# An antibody Fv against an Acinetobacter DUF2498 protein

The binder covered one face of a helix, the acidic loop that follows it and a nearby strand of the target, a DUF2498 family protein from the Acinetobacter calcoaceticus/baumannii complex. All structures and outcomes here came from computation, and none was measured experimentally.

Target sequence: MKLVTKKQLLEIANEMAQQQDEYFEGLILDGVEVMGGNFIFTGQGFSDGKGNVNIEKWALVELIIKKIEPVLRANYIIVG

Starting design: VH: EVQLVESGGGLVQPGGSLRLSCAASGFDVDIHSMHWVRQAPGKGLEWVASIFLPQGSISYADSVKGRFTISADTSKNTAYLQMNSLRAEDTAVYYCARGQNRAFAYWGQGTLVTVSS VL: DIQMTQSPSSLSASVGDRVTITCRASQSIRSSLAWYQQKPGKAPKLLIYSASTLQSGVPSRFSGSRSGTDFTLTISSLQPEDFATYYCQQNRRRPYTFGQGTKVEIK

Residues are numbered sequentially along each chain, not by an antibody scheme. Each trial altered the parent, meaning the best design up to that point.

## The light-chain loops

Trial 1 made light-chain p.Ser31Gly in CDR-L1, where the serine rested against target Glu25. Predicted binding was improved, and the mutation was kept. Glycine only grazed Glu25, so the benefit may have come from extra room or backbone freedom.

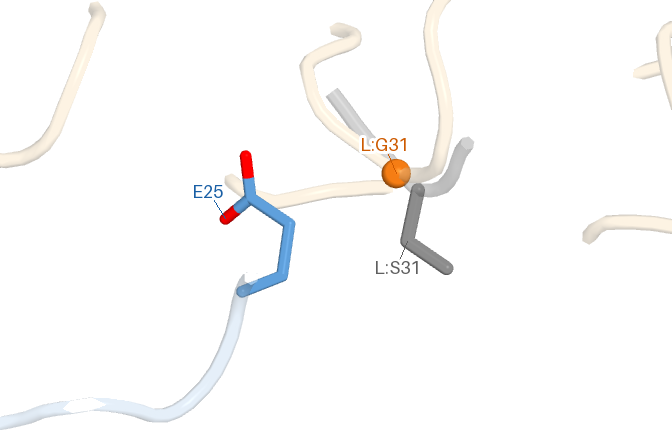
Light-chain p.Ser31Gly is shown beside target Glu25, with the old side chain gray, the new one orange and target residues blue. Here and below, any dashes link polar atoms that lie close in one sampled model; the text counts only contacts that most of the models share.

Trial 2 tested light-chain p.Asn91Arg at a CDR-L3 position with no lasting target contact. Predicted binding was essentially unchanged, and the parent stayed. The arginine found no stable partner either.

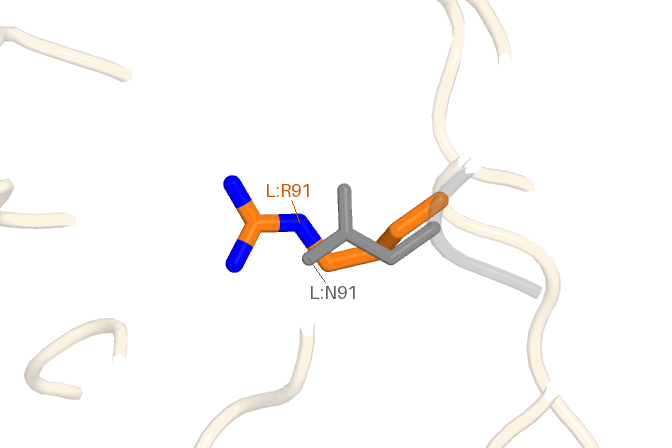
Light-chain p.Asn91Arg is shown with no target residue near enough to draw.

## The heavy chain along the helix

In trial 3, heavy-chain p.Ser33Asn replaced a CDR-H1 serine that hydrogen-bonded to target Glu15 through both backbone and side chain. The design ranked lower. Asparagine merely brushed Glu15 and Gln19, while heavy-chain His32 lost target Glu11 and heavy-chain Arg102 lost its salt bridge to target Glu25. The amide apparently could not reproduce serine's bonding geometry.

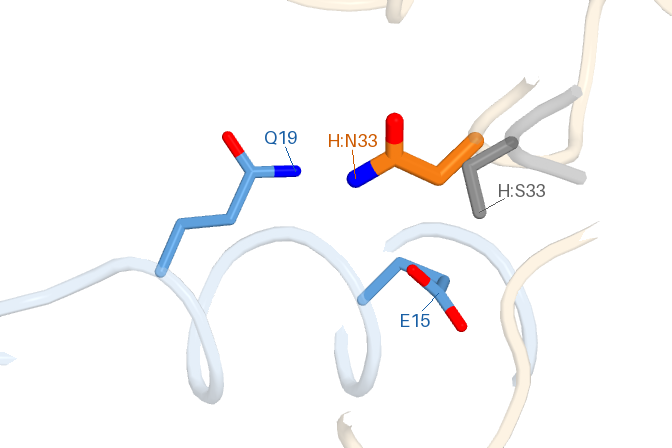
Heavy-chain p.Ser33Asn is shown with target Glu15 and Gln19.

Trial 4 combined heavy-chain p.Asp30Thr + p.Ser33Met with light-chain p.Arg93His. Asp30 and Arg93 had formed salt bridges with target Lys2 and Asp21, respectively, and Ser33 had bonded to Glu15. Predicted binding was reduced. Thr30 hydrogen-bonded to Lys2, Met33 lay against Glu15 and Gln19, and His93 made no lasting contact. A new bond from light-chain Arg94 to target Gln19 seemingly could not offset the lost polar pairings.

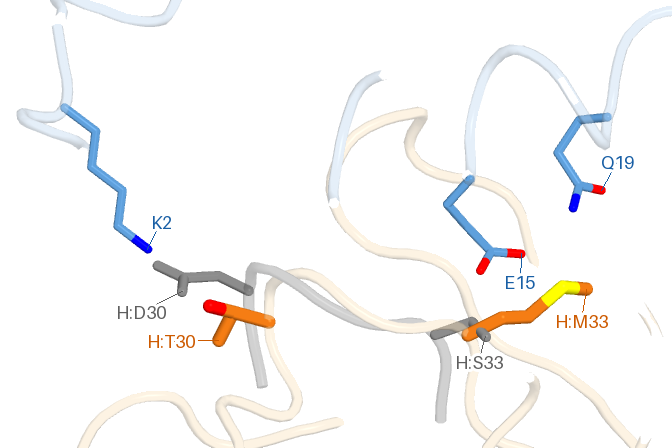
Heavy-chain p.Asp30Thr + p.Ser33Met is shown with target Lys2, Glu15 and Gln19.

Trial 5 joined heavy-chain p.Phe52Asn to light-chain p.Arg30Tyr + p.Ser32Asn. Phe52, in CDR-H2, covered target Ile12, Glu15 and Met16; in CDR-L1, Arg30 bonded to the backbone of target Tyr23 and Ser32 to Glu25. This design ranked far lower. It could not be placed reliably on the target, perhaps because helix packing and loop bonding were disturbed together.

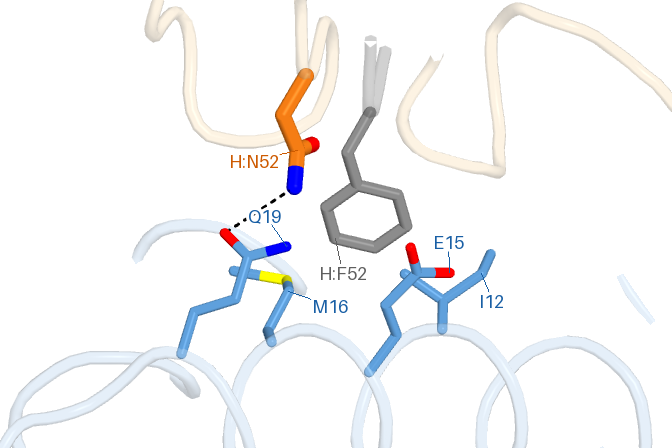
Heavy-chain p.Phe52Asn is shown with target Ile12, Glu15, Met16 and Gln19.

With heavy-chain p.Ser33Lys, trial 6 again replaced the serine bonded to target Glu15. Predicted binding stayed about level, so the parent was retained. Lysine leaned on Glu15 and formed a salt bridge with it. Heavy-chain Asp28 gained a bond to target Gln8, while His32 lost its bond to Glu11. Unlike asparagine or methionine, lysine offered a complementary charge, which probably made up for serine's hydrogen bonds.

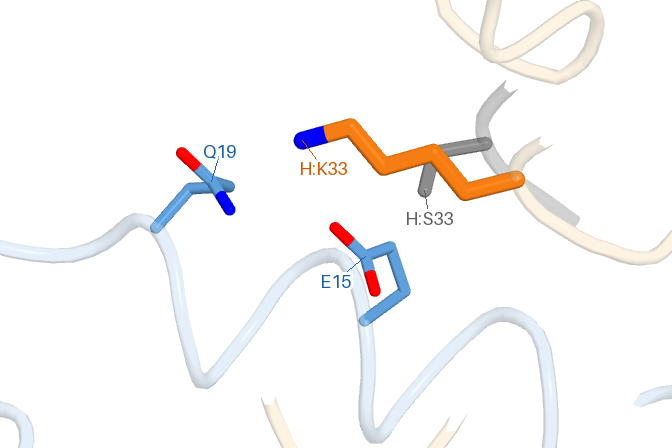
Heavy-chain p.Ser33Lys is shown with target Glu15 and Gln19.

Trial 7 introduced heavy-chain p.Gln55Trp in CDR-H2, where glutamine touched target Met16. The design ranked higher and became the parent. Tryptophan spanned Met16, Gln20, and Ile68 and Val71 on another helix, so its broad ring likely buried a largely hydrophobic patch beyond glutamine's reach. Heavy-chain Asp28 and Ile31 also picked up target Lys2.

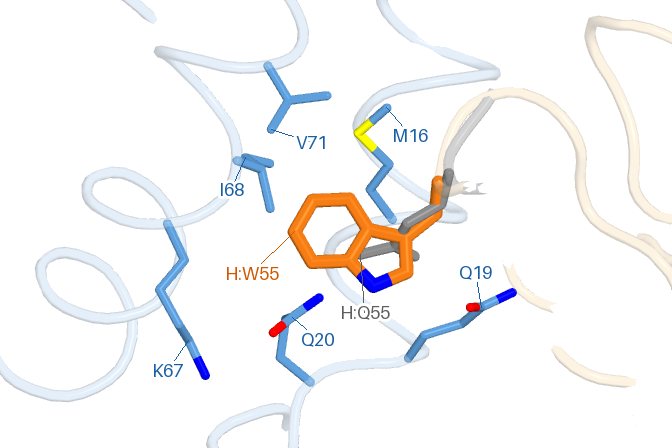
Heavy-chain p.Gln55Trp is shown with target Met16, Gln19, Gln20, Lys67, Ile68 and Val71.

## The target's acidic loop and strand

Trial 8 rewrote CDR-L1 with light-chain p.Arg30Gln + p.Gly31Ala + p.Ser32Thr. Arg30 had bonded to the backbone of target Tyr23, Gly31 had skimmed Glu25, and Ser32 had hydrogen-bonded to it. Predicted binding was reduced. Gln30 bonded to the Glu25 backbone and Ala31 pressed against that residue, but Thr32 hardly reached it. Lost charge, the missing serine bond or crowding could each have contributed.

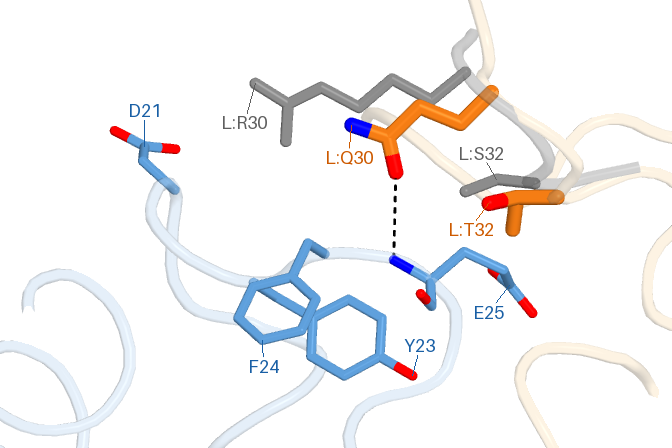
Light-chain p.Arg30Gln + p.Ser32Thr is shown with target Asp21, Tyr23, Phe24 and Glu25.

In trial 9, CDR-H3 received heavy-chain p.Gln100Arg + p.Arg102Gly. Gln100 had no stable contact, whereas Arg102 lay against target Gln18 and Tyr23 and paired with Glu25. The result ranked below the parent. Both new residues only grazed the helix. The light chain gained backbone-mediated bonds to target Gln18, Asp21 and Tyr23, but heavy-chain contacts with Lys2 and Glu15 were thinned. Leaving Glu25 without a replacement for Arg102's charge may have been costly.

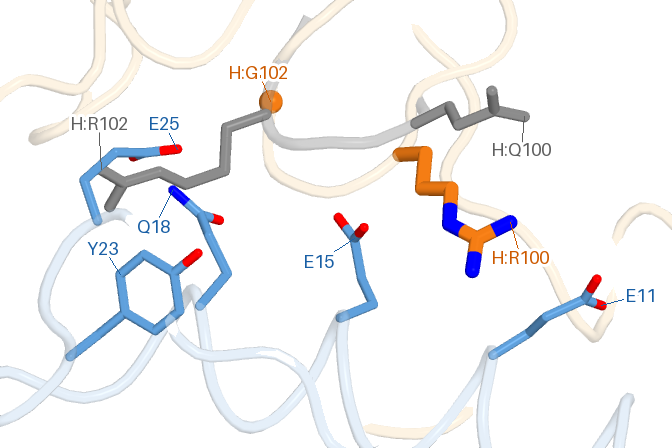
Heavy-chain p.Gln100Arg + p.Arg102Gly is shown with target Glu11, Glu15, Gln18, Tyr23 and Glu25.

Trial 10, heavy-chain p.Asp30Glu, lengthened the acid that nestled against target Lys2 and formed a salt bridge with it. Predicted binding was reduced. The bridge survived, but neither Glu30 nor neighboring Ile31 packed against the lysine, suggesting that the shorter aspartate allowed a closer fit.

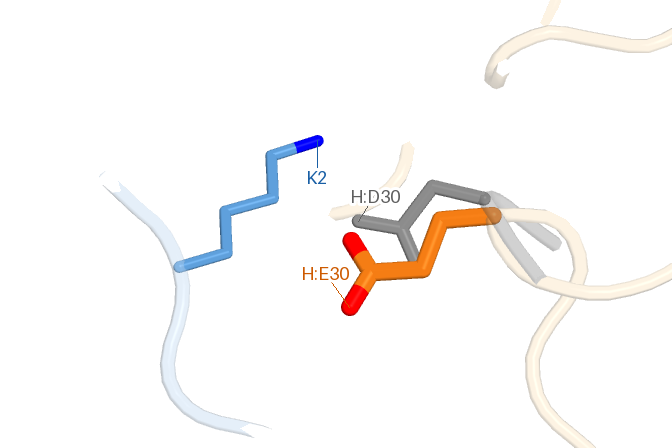
Heavy-chain p.Asp30Glu is shown with target Lys2.

## CDR-H3 and its light-chain neighbors

Trial 11 brought together heavy-chain p.Arg102Gly and light-chain p.Leu33Arg + p.Asn91Arg. Arg102 had engaged target Gln18, Tyr23 and Glu25, while neither light-chain residue had a lasting contact. Predicted binding was improved, and all three mutations were carried forward. Arg33 held Glu25 through packing, a backbone hydrogen bond and a salt bridge. Arg91 paired with target Glu15 and made a backbone hydrogen bond to Gln18, which Gly102 scarcely touched.

Arg91 alone had changed little, and Gly102 had appeared in a lower-ranked design, so context seemed to matter. Removing the bulky heavy-chain arginine plausibly let the light-chain arginines reach the target's acids.

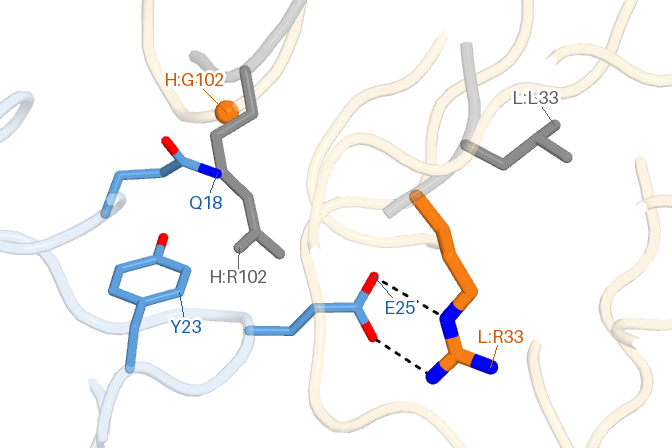
Heavy-chain p.Arg102Gly and light-chain p.Leu33Arg are shown with target Gln18, Tyr23 and Glu25.

Trial 12 paired heavy-chain p.Ala103Ser with light-chain p.Arg92Tyr. Ala103 had no stable target contact; Arg92 rested on target Asp21 and bonded to its backbone. The design ranked higher and replaced the parent. Neither new residue held the target steadily. Heavy-chain Phe52 regained target Gln19, while CDR-L1 lost backbone-mediated bonds to Tyr23 and Glu25. These contacts did not explain the gain.

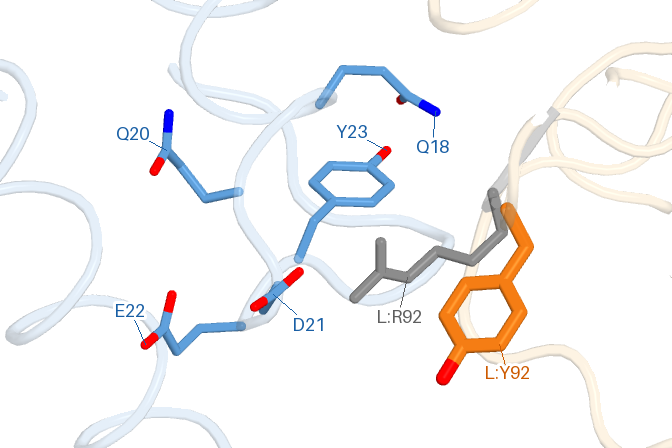
Light-chain p.Arg92Tyr is shown with target Gln18, Gln20, Asp21, Glu22 and Tyr23.

## CDR-L1 and CDR-H1

Trial 13 made light-chain p.Arg30Leu. The arginine had bonded to the backbone of target Asp21, lain across Glu22 and Phe24, and shared a backbone-to-backbone bond with Glu25. Predicted binding was reduced. Leucine kept only that last bond, and heavy-chain Phe52 lost target Gln19. Arginine's reach and charge probably suited this acidic loop, consistent with the earlier designs carrying tyrosine or glutamine here.

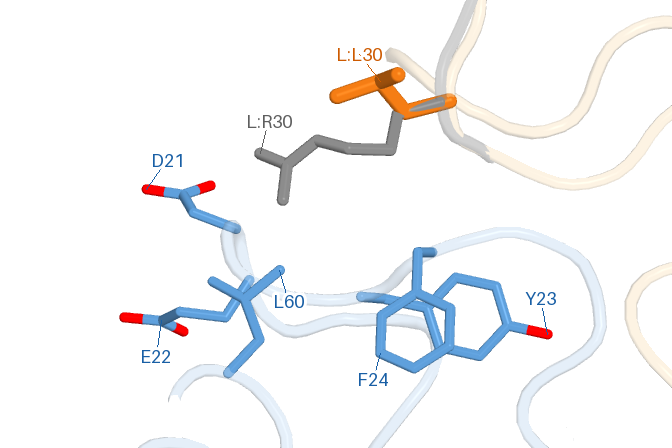
Light-chain p.Arg30Leu is shown with target Asp21, Glu22, Tyr23, Phe24 and Leu60.

In trial 14, light-chain p.Leu33Arg was revisited with p.Arg33His, exchanging the arginine that gripped target Glu25. The design ranked far lower. Histidine made no lasting contact, and although light-chain Ser50 now touched Glu25, light-chain Arg30 lost its contacts with Glu22 and Glu25 and Ser32 lost Gln18. Shorter and mostly uncharged, histidine was apparently as unable as the original leucine to anchor this loop.

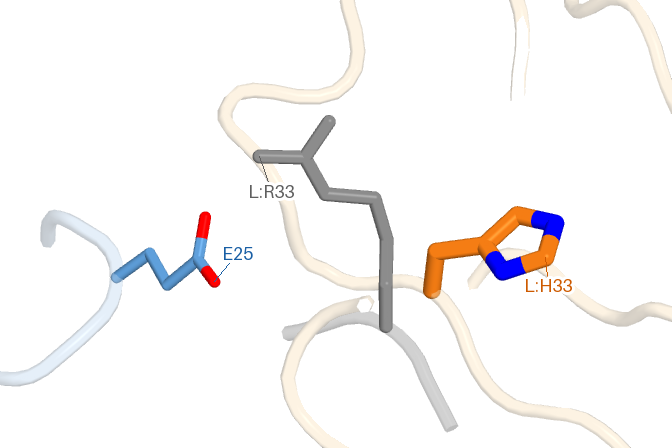
Light-chain p.Arg33His is shown with target Glu25.

Trial 15 combined heavy-chain p.Ile31Thr with light-chain p.Gly31Phe. The isoleucine had fitted against target Lys2, Gln8 and Ile12, and the glycine had lightly touched Tyr23 and Glu25. Predicted binding was greatly reduced. Threonine retained only Ile12. Phenylalanine contacted target Tyr23, Phe24 and Glu25, but CDR-L1 lost several of the same contacts as in trial 14. Its bulk may have displaced the loop, though the smaller, more polar threonine could also have been responsible.

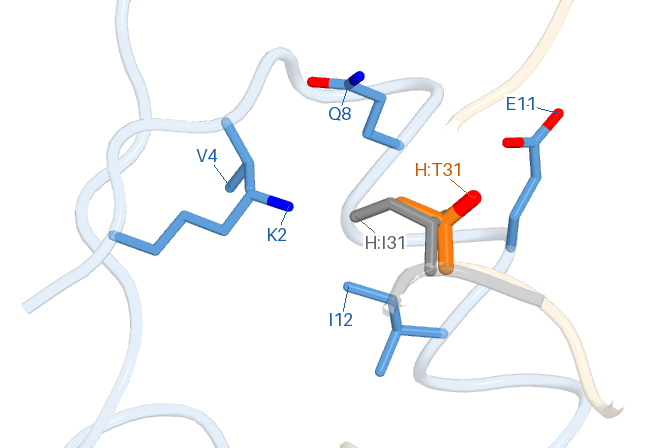
Heavy-chain p.Ile31Thr is shown with target Lys2, Val4, Gln8, Glu11 and Ile12.

## The whole interface

The best design came from trial 12. It carried heavy-chain p.Gln55Trp + p.Arg102Gly + p.Ala103Ser and light-chain p.Ser31Gly + p.Leu33Arg + p.Asn91Arg + p.Arg92Tyr, and it ranked far above the start, with a confidently predicted interface.

Final design: VH: EVQLVESGGGLVQPGGSLRLSCAASGFDVDIHSMHWVRQAPGKGLEWVASIFLPWGSISYADSVKGRFTISADTSKNTAYLQMNSLRAEDTAVYYCARGQNGSFAYWGQGTLVTVSS VL: DIQMTQSPSSLSASVGDRVTITCRASQSIRGSRAWYQQKPGKAPKLLIYSASTLQSGVPSRFSGSRSGTDFTLTISSLQPEDFATYYCQQRYRRPYTFGQGTKVEIK

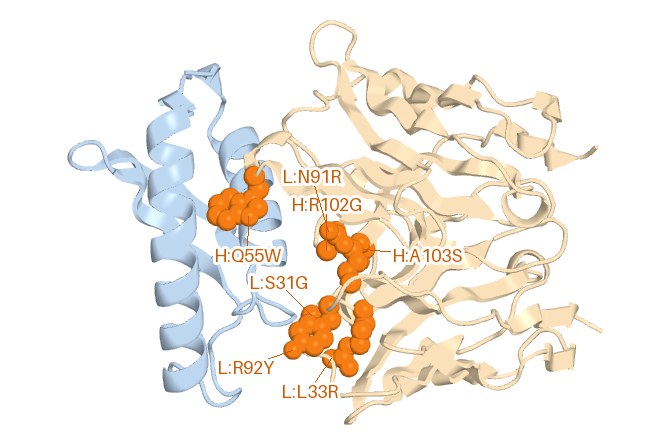
The final complex is shown with the target pale blue, the binder pale orange and side chains that differ from the start as orange spheres.

On the target's helices, the predictions favored hydrophobic heavy-chain side chains: Ile31 and Pro54 against Ile12, Phe52 over Ile12 and Met16, and a large aromatic at position 55 reaching Ile68 and Val71. Polar partners bordered this patch, with the short heavy-chain Asp30 at target Lys2, Ser33 at Glu15 (lysine was tolerated) and Ser57 at Gln19.

Around the target's acids, they favored long, positive light-chain side chains: Arg30 along the loop, Arg33 and framework Arg66 at Glu25, and Arg91 at Glu15. Glycine was preferred at light-chain 31, and at heavy-chain 102 when accompanied by Arg33 and Arg91. The predictions argued against lengthening heavy-chain Asp30, putting asparagine at heavy-chain 33 or replacing light-chain Arg30 or Arg33, and, less certainly, against adding bulk at light-chain 31 or making heavy-chain Ile31 or Phe52 polar.